# A nanobody against a class I SAM-dependent methyltransferase

The starting design is a 116-residue nanobody (VHH) modelled against strands, helices and a loop of a class I SAM-dependent methyltransferase from Streptosporangiaceae. It reaches this surface with all three CDRs and part of its framework.

Target, possibly one domain of the protein: MSGLVIELGCGPGHHLAHLVEAHGITGVGVDIVTGQIERARTLYGYLPGITFVTSDATEFLREHREAYAVCYSVFGAVGLTPPDLLLSAISAALRPSGLLAFSVPHPSRRHRDNTLLLPSGDKVPIQRWEPAIPDWMTLLAASDLEVDEVRHLTGPDLADGPTTLLIVAHKP

Starting design: QVQLVESGGGLVRTGGSLRLSCAASGSISSITEVKWYRQAPGLQREWIATIERYYGHYYASSVEGRFTGSRENEETVYLYLNNLEPEDTAVYYCEVFDYEDPRFYWGQGTQVTVSS

Backbone model:
């Protein structure tokens, strides 16, 4: 049985393609935006053992029981999808001892606006899911995911404090 | 469960044509893409074509204009090899991802031999 990897919110596929090329893994990239998947196929579809799928991450995972060795999200679907639904789907789709790794913008960051300014001057809401770290711990535990690591990563300018929250968990 | 069989290889003269098929057990509608590779003796496996359900077909520059893929029915994808050259001699393989039961599958290959 292969150690299949899935990236949730893969965009144009750079991260997954790097893993496939550098580490010889097989993987699936999922993104809800068709244009991103078209770009990913153009750039990386030639690689064996990689595929890119246009889908909602939770809906795609719902059909897959214990199929993935690793599920990861790099500023992807985790944080942009209701986390209780997505984490539950991730937990079901991971094989026993499977890993979840995800990064989101650090919750200590200021001035995030949950709106998008249109050229017309109108603001429209966008939905982000930015729980605090204790809430992440509760959500992960409720989905039977055991946290292995929480990291607070800084950008090149250390004066601004951490910019990225990275969480690694596993399915027991 | 998907099982793959490539067929349609054979011996042809330079300038000849062949039709390869990649046939899966079960409905091919659970399969988003079929990728074709070839491997000549002593060389690395080379990607040659991707046959997509939704995004169109893609070809390596070495075969573009000569090779054409099509999805004929729910269970079979063809690769038409035209204007064959001796350099096209290889074992041809297909790779499929079954997104309903997530897994990559490879066929066993079909030999294409192009004589001078």
């Amino acid at each position: 049985m292969s150690g299949l990897v899935i990236e949730l919110g893969c965009g144009p596929g750079h991260h997954l393609a790097h893993l496939v090329e550098a580490h010889g893994i097989t993987g699936v990239g999922v993104d809800i935006v068709t244009g991103q998947i078209e770009r990913a196929r153009t750039l990386y579809g030639y690689l064996p053992g990689i595929t890119f799928v246009t889908s909602d991450a939770t809906e795609f995972l719902r059909e897959h029981r214990e199929a993935y060795a690793v599920c990861y999200s790099v500023f992807g679907a985790v944080g942009l999808t209701p986390p209780d639904l997505l984490l539950s789907a991730i937990s079901a789709a991971l094989r026993p001892s499977g890993l979840l790794a995800f990064s989101v913008p650090h919750p200590s960051r200021r001035h995030r606006d949950n709106t998008l300014l249109l050229p017309s001057g109108d603001k429209v809401p966008i939905q982000r899911w930015e729980p605090a770290i204790p809430d992440w711990m509760t959500l992960l535990a409720a989905s039977d995911l055991e946290v292995d690591e929480v990291r607070h990563l800084t950008g090149p300018d250390l004066a601004d404090g951490p910019t990225t929250l990275l969480i690694v968990a596993h399915k027991p | 469960q998907v099982q793959l069989v490539e067929s349609g290889g054979g011996l042809v003269r330079t300038g000849g044509s062949l039709r390869l098929s990649c046939a899966a057990s079960g409905s091919i509608s659970s399969i988003t893409e079929v990728k074709w590779y070839r491997q000549a003796p002593g060389l690395q496996r080379e990607w040659i074509a991707t046959i997509e359900r939704y995004y169109g077909h893609y070809y390596a520059s070495s075969v573009e204009g000569r090779f054409t893929g099509s999805r004929e029915n729910e269970e079979t994808v063809y690769l038409y090899l035209n204007n064959l050259e001796p350099e096209d001699t290889a074992v041809y393989y297909c790779e499929v991802f079954d997104y309903e039961d997530p897994r990559f599958y490879w066929g066993q290959g079909t030999q294409v031999t192009v004589s001078s």

Residues are numbered sequentially along each chain, without an antibody numbering scheme. Every structure here, and every gain, loss or neutral effect, is a computational estimate rather than a measurement.

The binder's Lys35, Tyr37, Trp47, Glu95 and Trp106 surround the target loop running from Gly45 to Gly49. To one side, the binder's Glu33, Glu52 and Tyr55 meet the target's helical Arg41. To the other, CDR3 lays Phe97 and Phe104 across the target's strands and reaches toward its His64.

Each candidate is made from the best design so far, called the parent, and compared with it. Swaps always refer to the binder.

## 1. Y58D and R103F

With Y58D in CDR2 and R103F in CDR3, the modelled interface deteriorates sharply. In the parent, Tyr58 only grazes the target's Thr42, and Arg103 its Leu4, yet the candidate has no reliable docked position. Such light contacts do not explain the loss. Together the swaps make the binder more negative, but neither is tested alone. The starting design remains the parent.

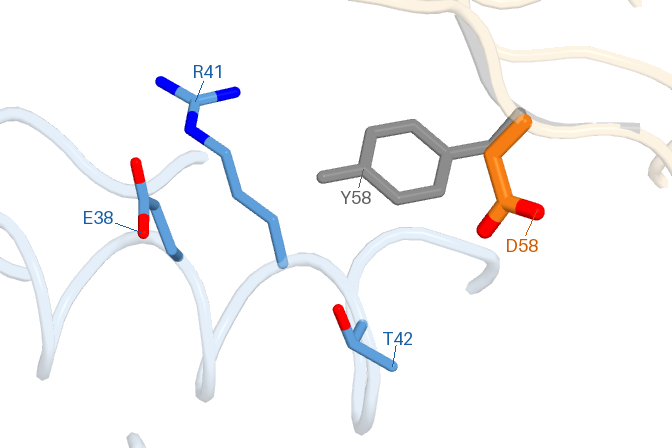
Y58D laid onto the parent's pose near target Glu38, Arg41 and Thr42, with the old side chain gray, the new one orange and target residues blue. Each close-up shows one of several predicted models, with close polar atoms joined by dashes; some don't hold up in repeat predictions, and the text doesn't count them.

## 2. T32E

The CDR1 swap T32E is strongly disfavored by the calculation and is dropped. Thr32 makes no consistent contact with the target, but with glutamate there the binding mode becomes uncertain. The contacts offer no explanation. A longer, charged side chain might disturb the shape of the loop, or repel the binder's neighboring Glu33.

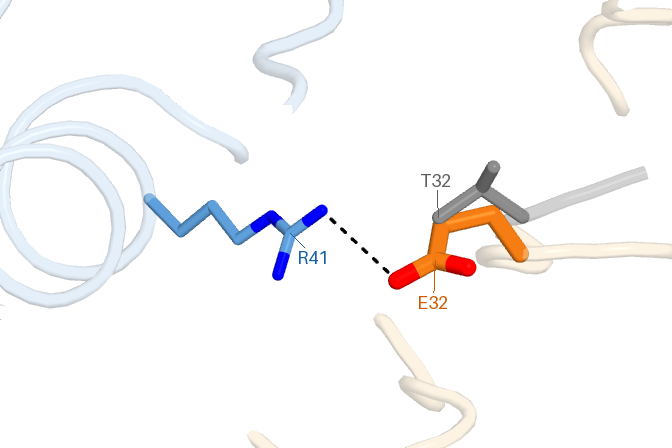
T32E shown with target Arg41.

## 3. K35R and Y58H

Combining K35R in CDR1 with Y58H in CDR2 gives a far poorer predicted binder. The parent's Lys35 hydrogen-bonds to the backbone of target Gly45, Leu47 and Ile50, while Tyr58 merely brushes target Thr42. The candidate cannot be placed with confidence. The lysine has more to lose, although this pair cannot separate the two effects. Neither swap is kept.

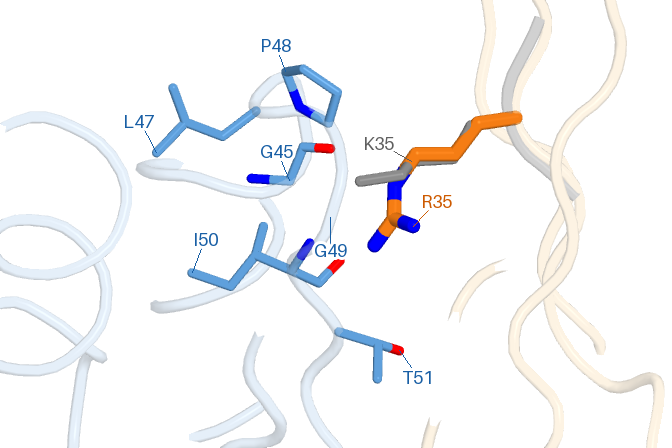
K35R laid onto the parent's pose beside target Gly45, Leu47 and Ile50.

## 4. K35T

K35T alone comes out far behind in the prediction, so the lysine stays. Its ammonium group sits at the end of a long side chain and can donate hydrogen bonds to the backbone carbonyls of target Gly45, Leu47 and Ile50. Threonine is neutral and much shorter. It probably cannot reach or satisfy those oxygens, which would explain why no dependable complex emerges.

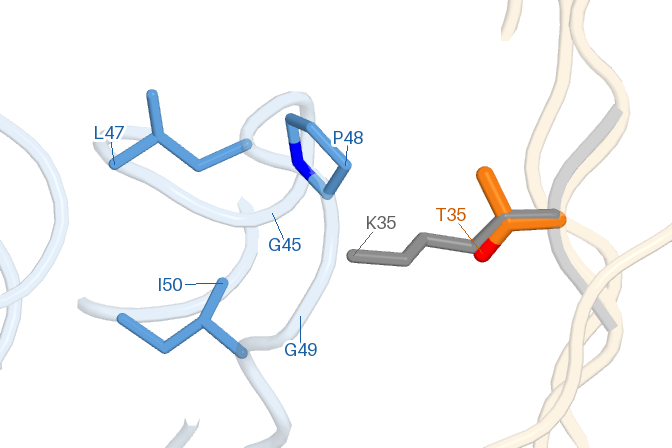
K35T overlaid on the parent's pose, with target Gly45, Leu47 and Ile50.

## 5. F97A

Predicted binding is greatly reduced by F97A in CDR3, and the swap is discarded. The parent's Phe97 rests against target Leu4, Val28 and Thr51, covering a largely nonpolar patch on and beside the strands. Alanine leaves only a methyl group in place of the ring. The model no longer settles on a clear arrangement, plausibly because that patch is left uncovered.

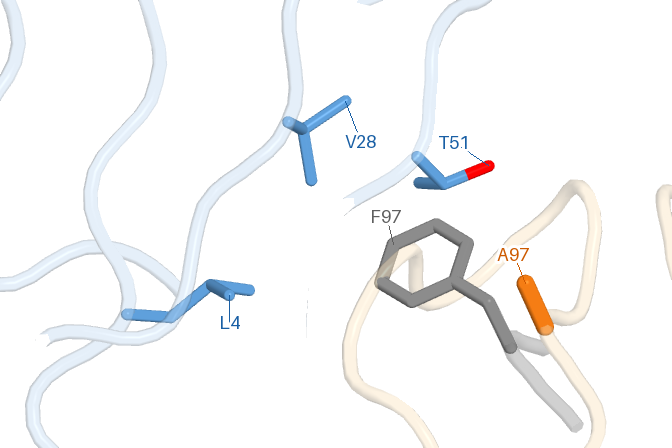
F97A placed in the parent's pose opposite target Leu4, Val28 and Thr51.

## 6. F104S

F104S, also in CDR3, is heavily disfavored by the calculation. Phe104 spreads over target Leu4, Thr26, Gly27, Gly49, Ile50 and Thr51. Glycines have no side chain, so they let a flat ring lie close to the backbone. Small, polar serine seems unable to replace that fit, and the docking becomes unreliable. The parent is unchanged.

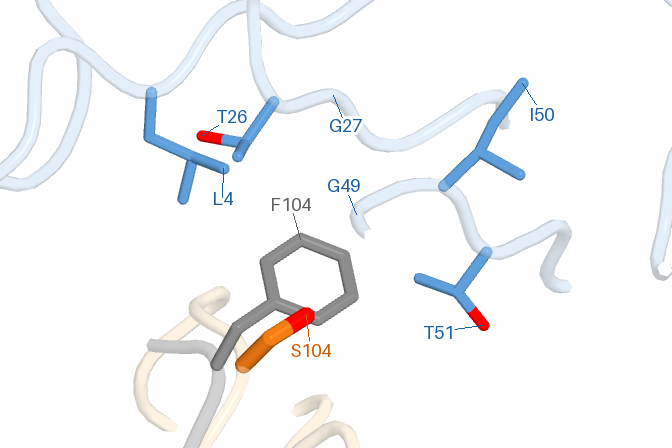
F104S laid onto the parent's pose, facing target Leu4, Thr26, Gly27, Gly49, Ile50 and Thr51.

## 7. Y55F and R103Y

The candidate carrying Y55F in CDR2 and R103Y in CDR3 falls far behind in the prediction. Tyr55 leans on target Glu38 and Arg41 and hydrogen-bonds to target Thr54, whereas Arg103 only skims target Leu4. No trustworthy complex results. Phenylalanine keeps the ring without its hydroxyl, but losing the arginine could matter just as much. Both swaps are left behind.

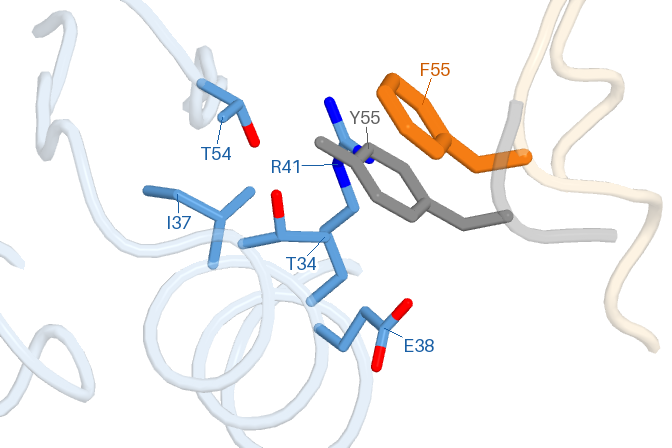
Y55F among target Ile37, Glu38, Arg41 and Thr54.

## 8. Y55H and F104V

With Y55H and F104V, predicted binding is again greatly reduced, and the parent stands. Histidine shortens the side chain that meets target Glu38, Arg41 and Thr54. Valine stays hydrophobic but is too small to span the ring's footprint around target Gly27 and Gly49. The binder's placement is now uncertain. This agrees with F104S in suggesting a need for bulk at 104, though the histidine may contribute.

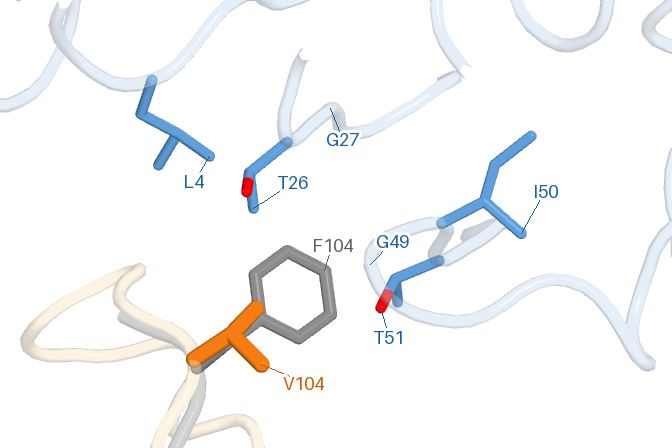
F104V with target Leu4, Thr26, Gly27, Gly49, Ile50 and Thr51.

## 9. E33W and K35N

E33W and K35N together make a much poorer predicted binder, which is set aside. In the parent, Glu33 forms a salt bridge with target Arg41 and a hydrogen bond with target Thr51, while Lys35 holds the target loop's backbone. The swaps remove both charges, adding bulk at one site and shortening the other. No convincing pose remains, and the loss cannot be divided between them.

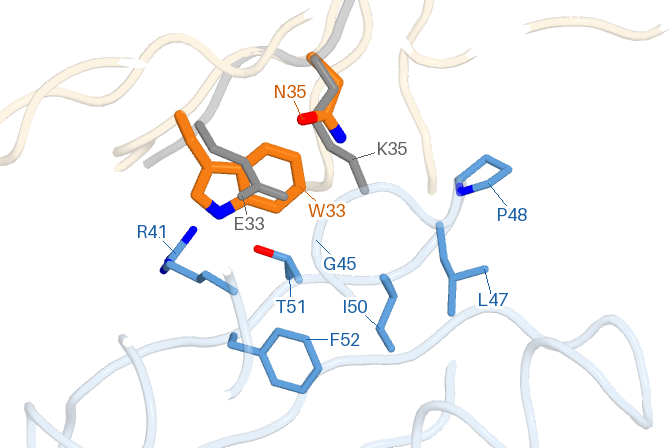
E33W and K35N laid onto the parent's pose near target Arg41, Gly45, Leu47, Ile50 and Thr51.

## 10. Y99I

Under Y99I in CDR3, the modelled interface deteriorates, so the swap is not adopted. Like tyrosine, isoleucine hydrogen-bonds to target His64 through its own backbone, and it adds nonpolar contact with target Val53 and Phe60.

Elsewhere, the binder's Glu33 loses its salt bridge to target Arg41, Glu52 stops lying against that arginine, and Tyr55 loses its hydrogen bond to target Thr54. The branched side chain may shift the binder enough to cost more than it gains locally.

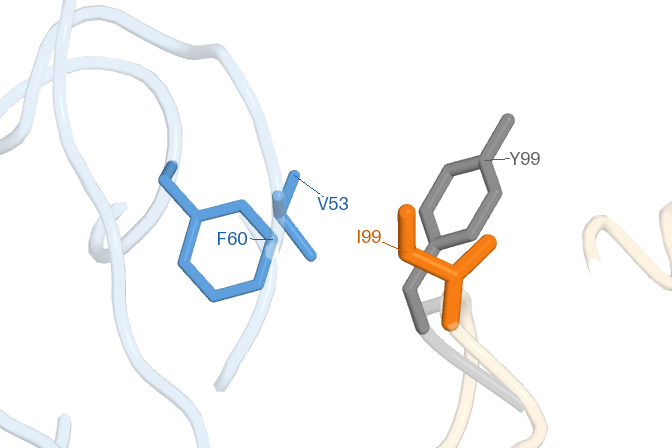
Y99I beside target Val53 and Phe60.

## 11. Y99R

Y99R comes out ahead in the prediction and becomes the parent. Arginine preserves the backbone hydrogen bond to target His64 and adds contact with target Phe60. Isoleucine also reaches Phe60, so that contact alone cannot explain the gain. A flexible side chain with a charged tip may suit this spot better, since it can lie along the ring while keeping its end in polar surroundings.

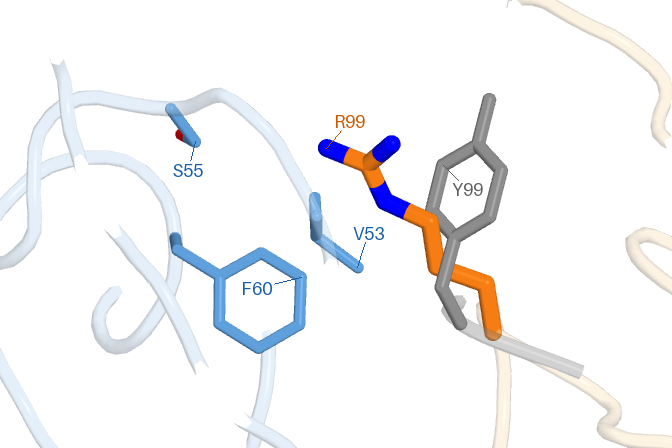
Y99R with target Val53, Ser55 and Phe60.

## 12. E33N and Y55Q

Predicted binding is essentially unchanged by E33N with Y55Q. Asn33 keeps the hydrogen bond to target Thr51, the only steady contact Glu33 makes in this parent's model. Gln55 hydrogen-bonds to target Arg41, where tyrosine lay against it. Neutral amides are therefore tolerated as a pair, perhaps because each still engages the same partner. With no gain, the Y99R design remains the parent.

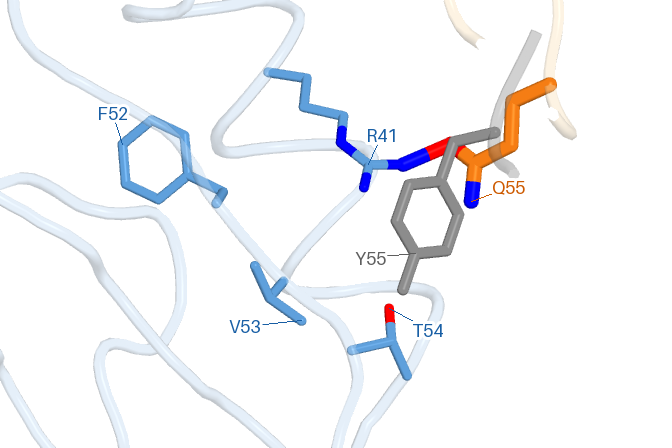
Y55Q near target Arg41, Phe52, Val53 and Thr54.

## 13. K35R

Tested by itself, K35R is strongly disfavored by the calculation and is not retained. The binder loses its well-defined position, even though arginine keeps the positive charge. Its broad, flat guanidinium group probably fits poorly where lysine's compact tip meets the backbone of target Gly45, Leu47 and Ile50. Taken with K35T, this suggests that the site selects for reach and shape, and that charge alone is not enough.

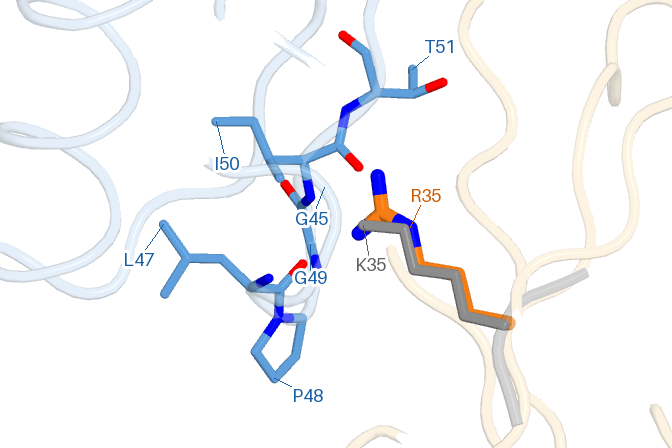
K35R superposed on the parent's pose, with target Gly45, Leu47 and Ile50.

## 14. E52D

The modelled interface improves with E52D in CDR2, which is carried forward alongside Y99R. Both the old glutamate and the new aspartate make only marginal contact with target Arg41 in this comparison, so the contacts do not account for the gain. Aspartate keeps the negative charge on a shorter, less flexible side chain, which may be easier to accommodate beside the arginine.

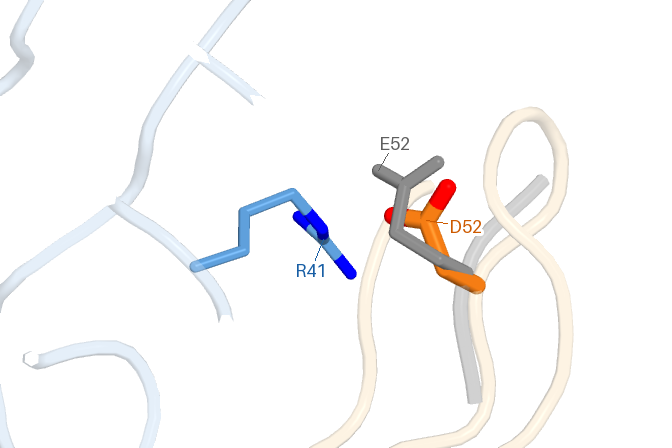
E52D next to target Arg41.

## 15. G56K and D98N

G56K in CDR2 with D98N in CDR3 yields a better predicted binder, and both swaps enter the parent. Gly56 has no lasting target contact, and Lys56 only grazes target Arg41. Position 98 makes no persistent contact as either residue.

The new contacts appear elsewhere. The binder's Tyr58 now rests on and hydrogen-bonds to target Thr42, and its Pro102 meets target Leu4. The effect may be indirect, through loop shape or a more positive overall charge, and neither swap can be credited alone.

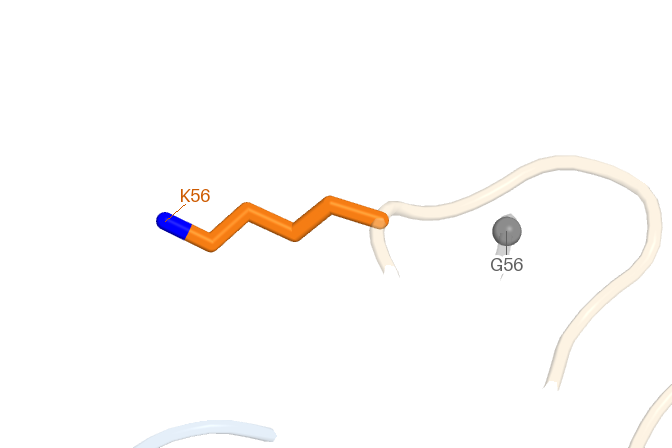
G56K, with no target residue close enough to be drawn.

## 16. E33K

Predicted binding drops steeply with E33K, and the glutamate stays. In this parent, Glu33 forms a salt bridge with target Arg41 and a hydrogen bond with target Thr51. Lysine loses both and brings a positive charge up against the arginine. The binder's Asp52 also loses its contact and salt bridge with Arg41, and Tyr55 parts from target Ile37.

Since neutral Asn33 is tolerated alongside Gln55, repulsion and the lost hydrogen bond are likelier causes than the missing negative charge alone.

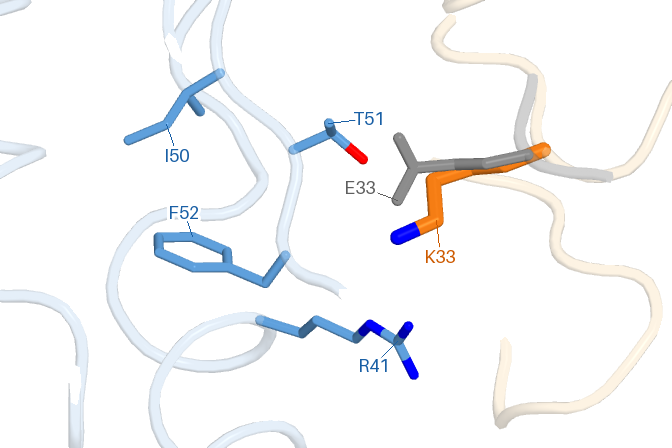
E33K with target Arg41, Ile50, Thr51 and Phe52.

## 17. F97V

F97V lands far behind its parent in the prediction and is dropped. Phe97 covers target Val28 and Thr51 here, and with valine the model finds no secure placement. Valine is larger than alanine and suits a nonpolar surface, yet it fares similarly. The position appears to need the reach or flat face of the ring.

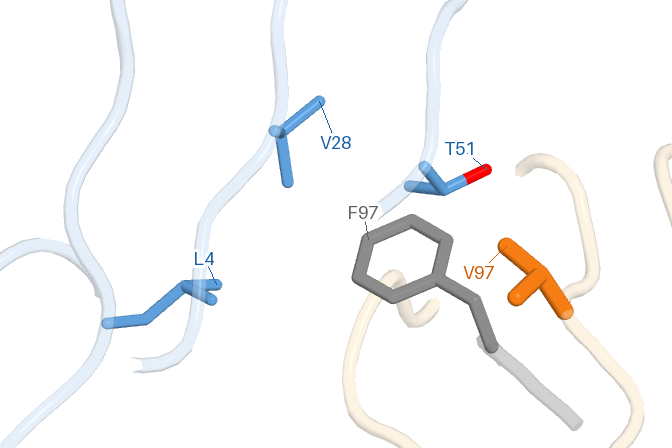
F97V laid onto the parent's pose opposite target Leu4, Val28 and Thr51.

## 18. P102M

P102M in CDR3 is disfavored by the calculation, leaving the parent in place. Methionine retains proline's contacts with target Leu4, His64, Ala67 and Tyr68 and extends to target Phe60. The binder's Phe97 also gains contact with target Leu4, and Glu100 forms a backbone hydrogen bond to target His64.

However, the binder's Phe104 pulls away from target Leu4 and Gly27. Proline's rigidity may hold CDR3 in the shape that seats this ring, which could outweigh the added contacts.

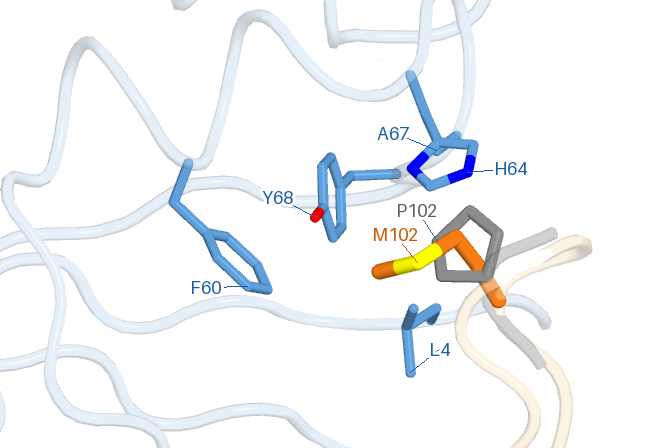
P102M among target Leu4, Phe60, His64, Ala67 and Tyr68.

## The final design and what the target wants

The best design comes from candidate 15 and carries E52D, G56K, D98N and Y99R. It is a far better predicted binder than the start, and its interface is modelled with confidence.

Final design: QVQLVESGGGLVRTGGSLRLSCAASGSISSITEVKWYRQAPGLQREWIATIDRYYKHYYASSVEGRFTGSRENEETVYLYLNNLEPEDTAVYYCEVFNREDPRFYWGQGTQVTVSS

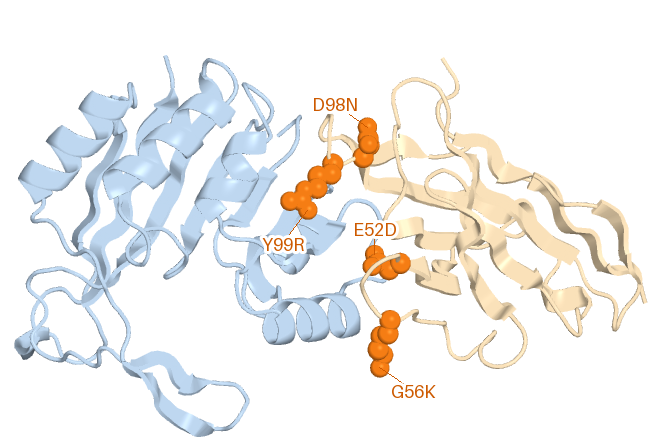
The whole final complex, with the target pale blue, the binder pale orange and side chains that differ from the start as orange spheres.

The predictions favor lysine at binder position 35, bonding to the backbone of target Gly45, Leu47 and Ile50, and phenylalanines at 97 and 104, covering the target's strands. Every candidate that alters one of these falls far behind. The binder's Tyr37, Trp47, Glu95 and Trp106 complete the hold on the target loop, but their replacement is untested.

Around target Arg41, the calculation favors acidic or neutral hydrogen-bonding partners. The binder's Glu33 and Asp52 both form salt bridges with it in the final model, and Tyr55 lies against it, though the Asn33 and Gln55 pair does about as well. Nearby, the binder's Tyr58 engages target Thr42. Lys56 and Asn98 are supported only as a pair.

Toward target His64, the predictions favor proline at 102 and arginine at 99, which in the final model touches target Phe60 and forms a salt bridge with target Glu63. They argue against lysine at 33, glutamate at 32, smaller side chains at 97 or 104, and added hydrophobic contacts that come at the cost of established ones.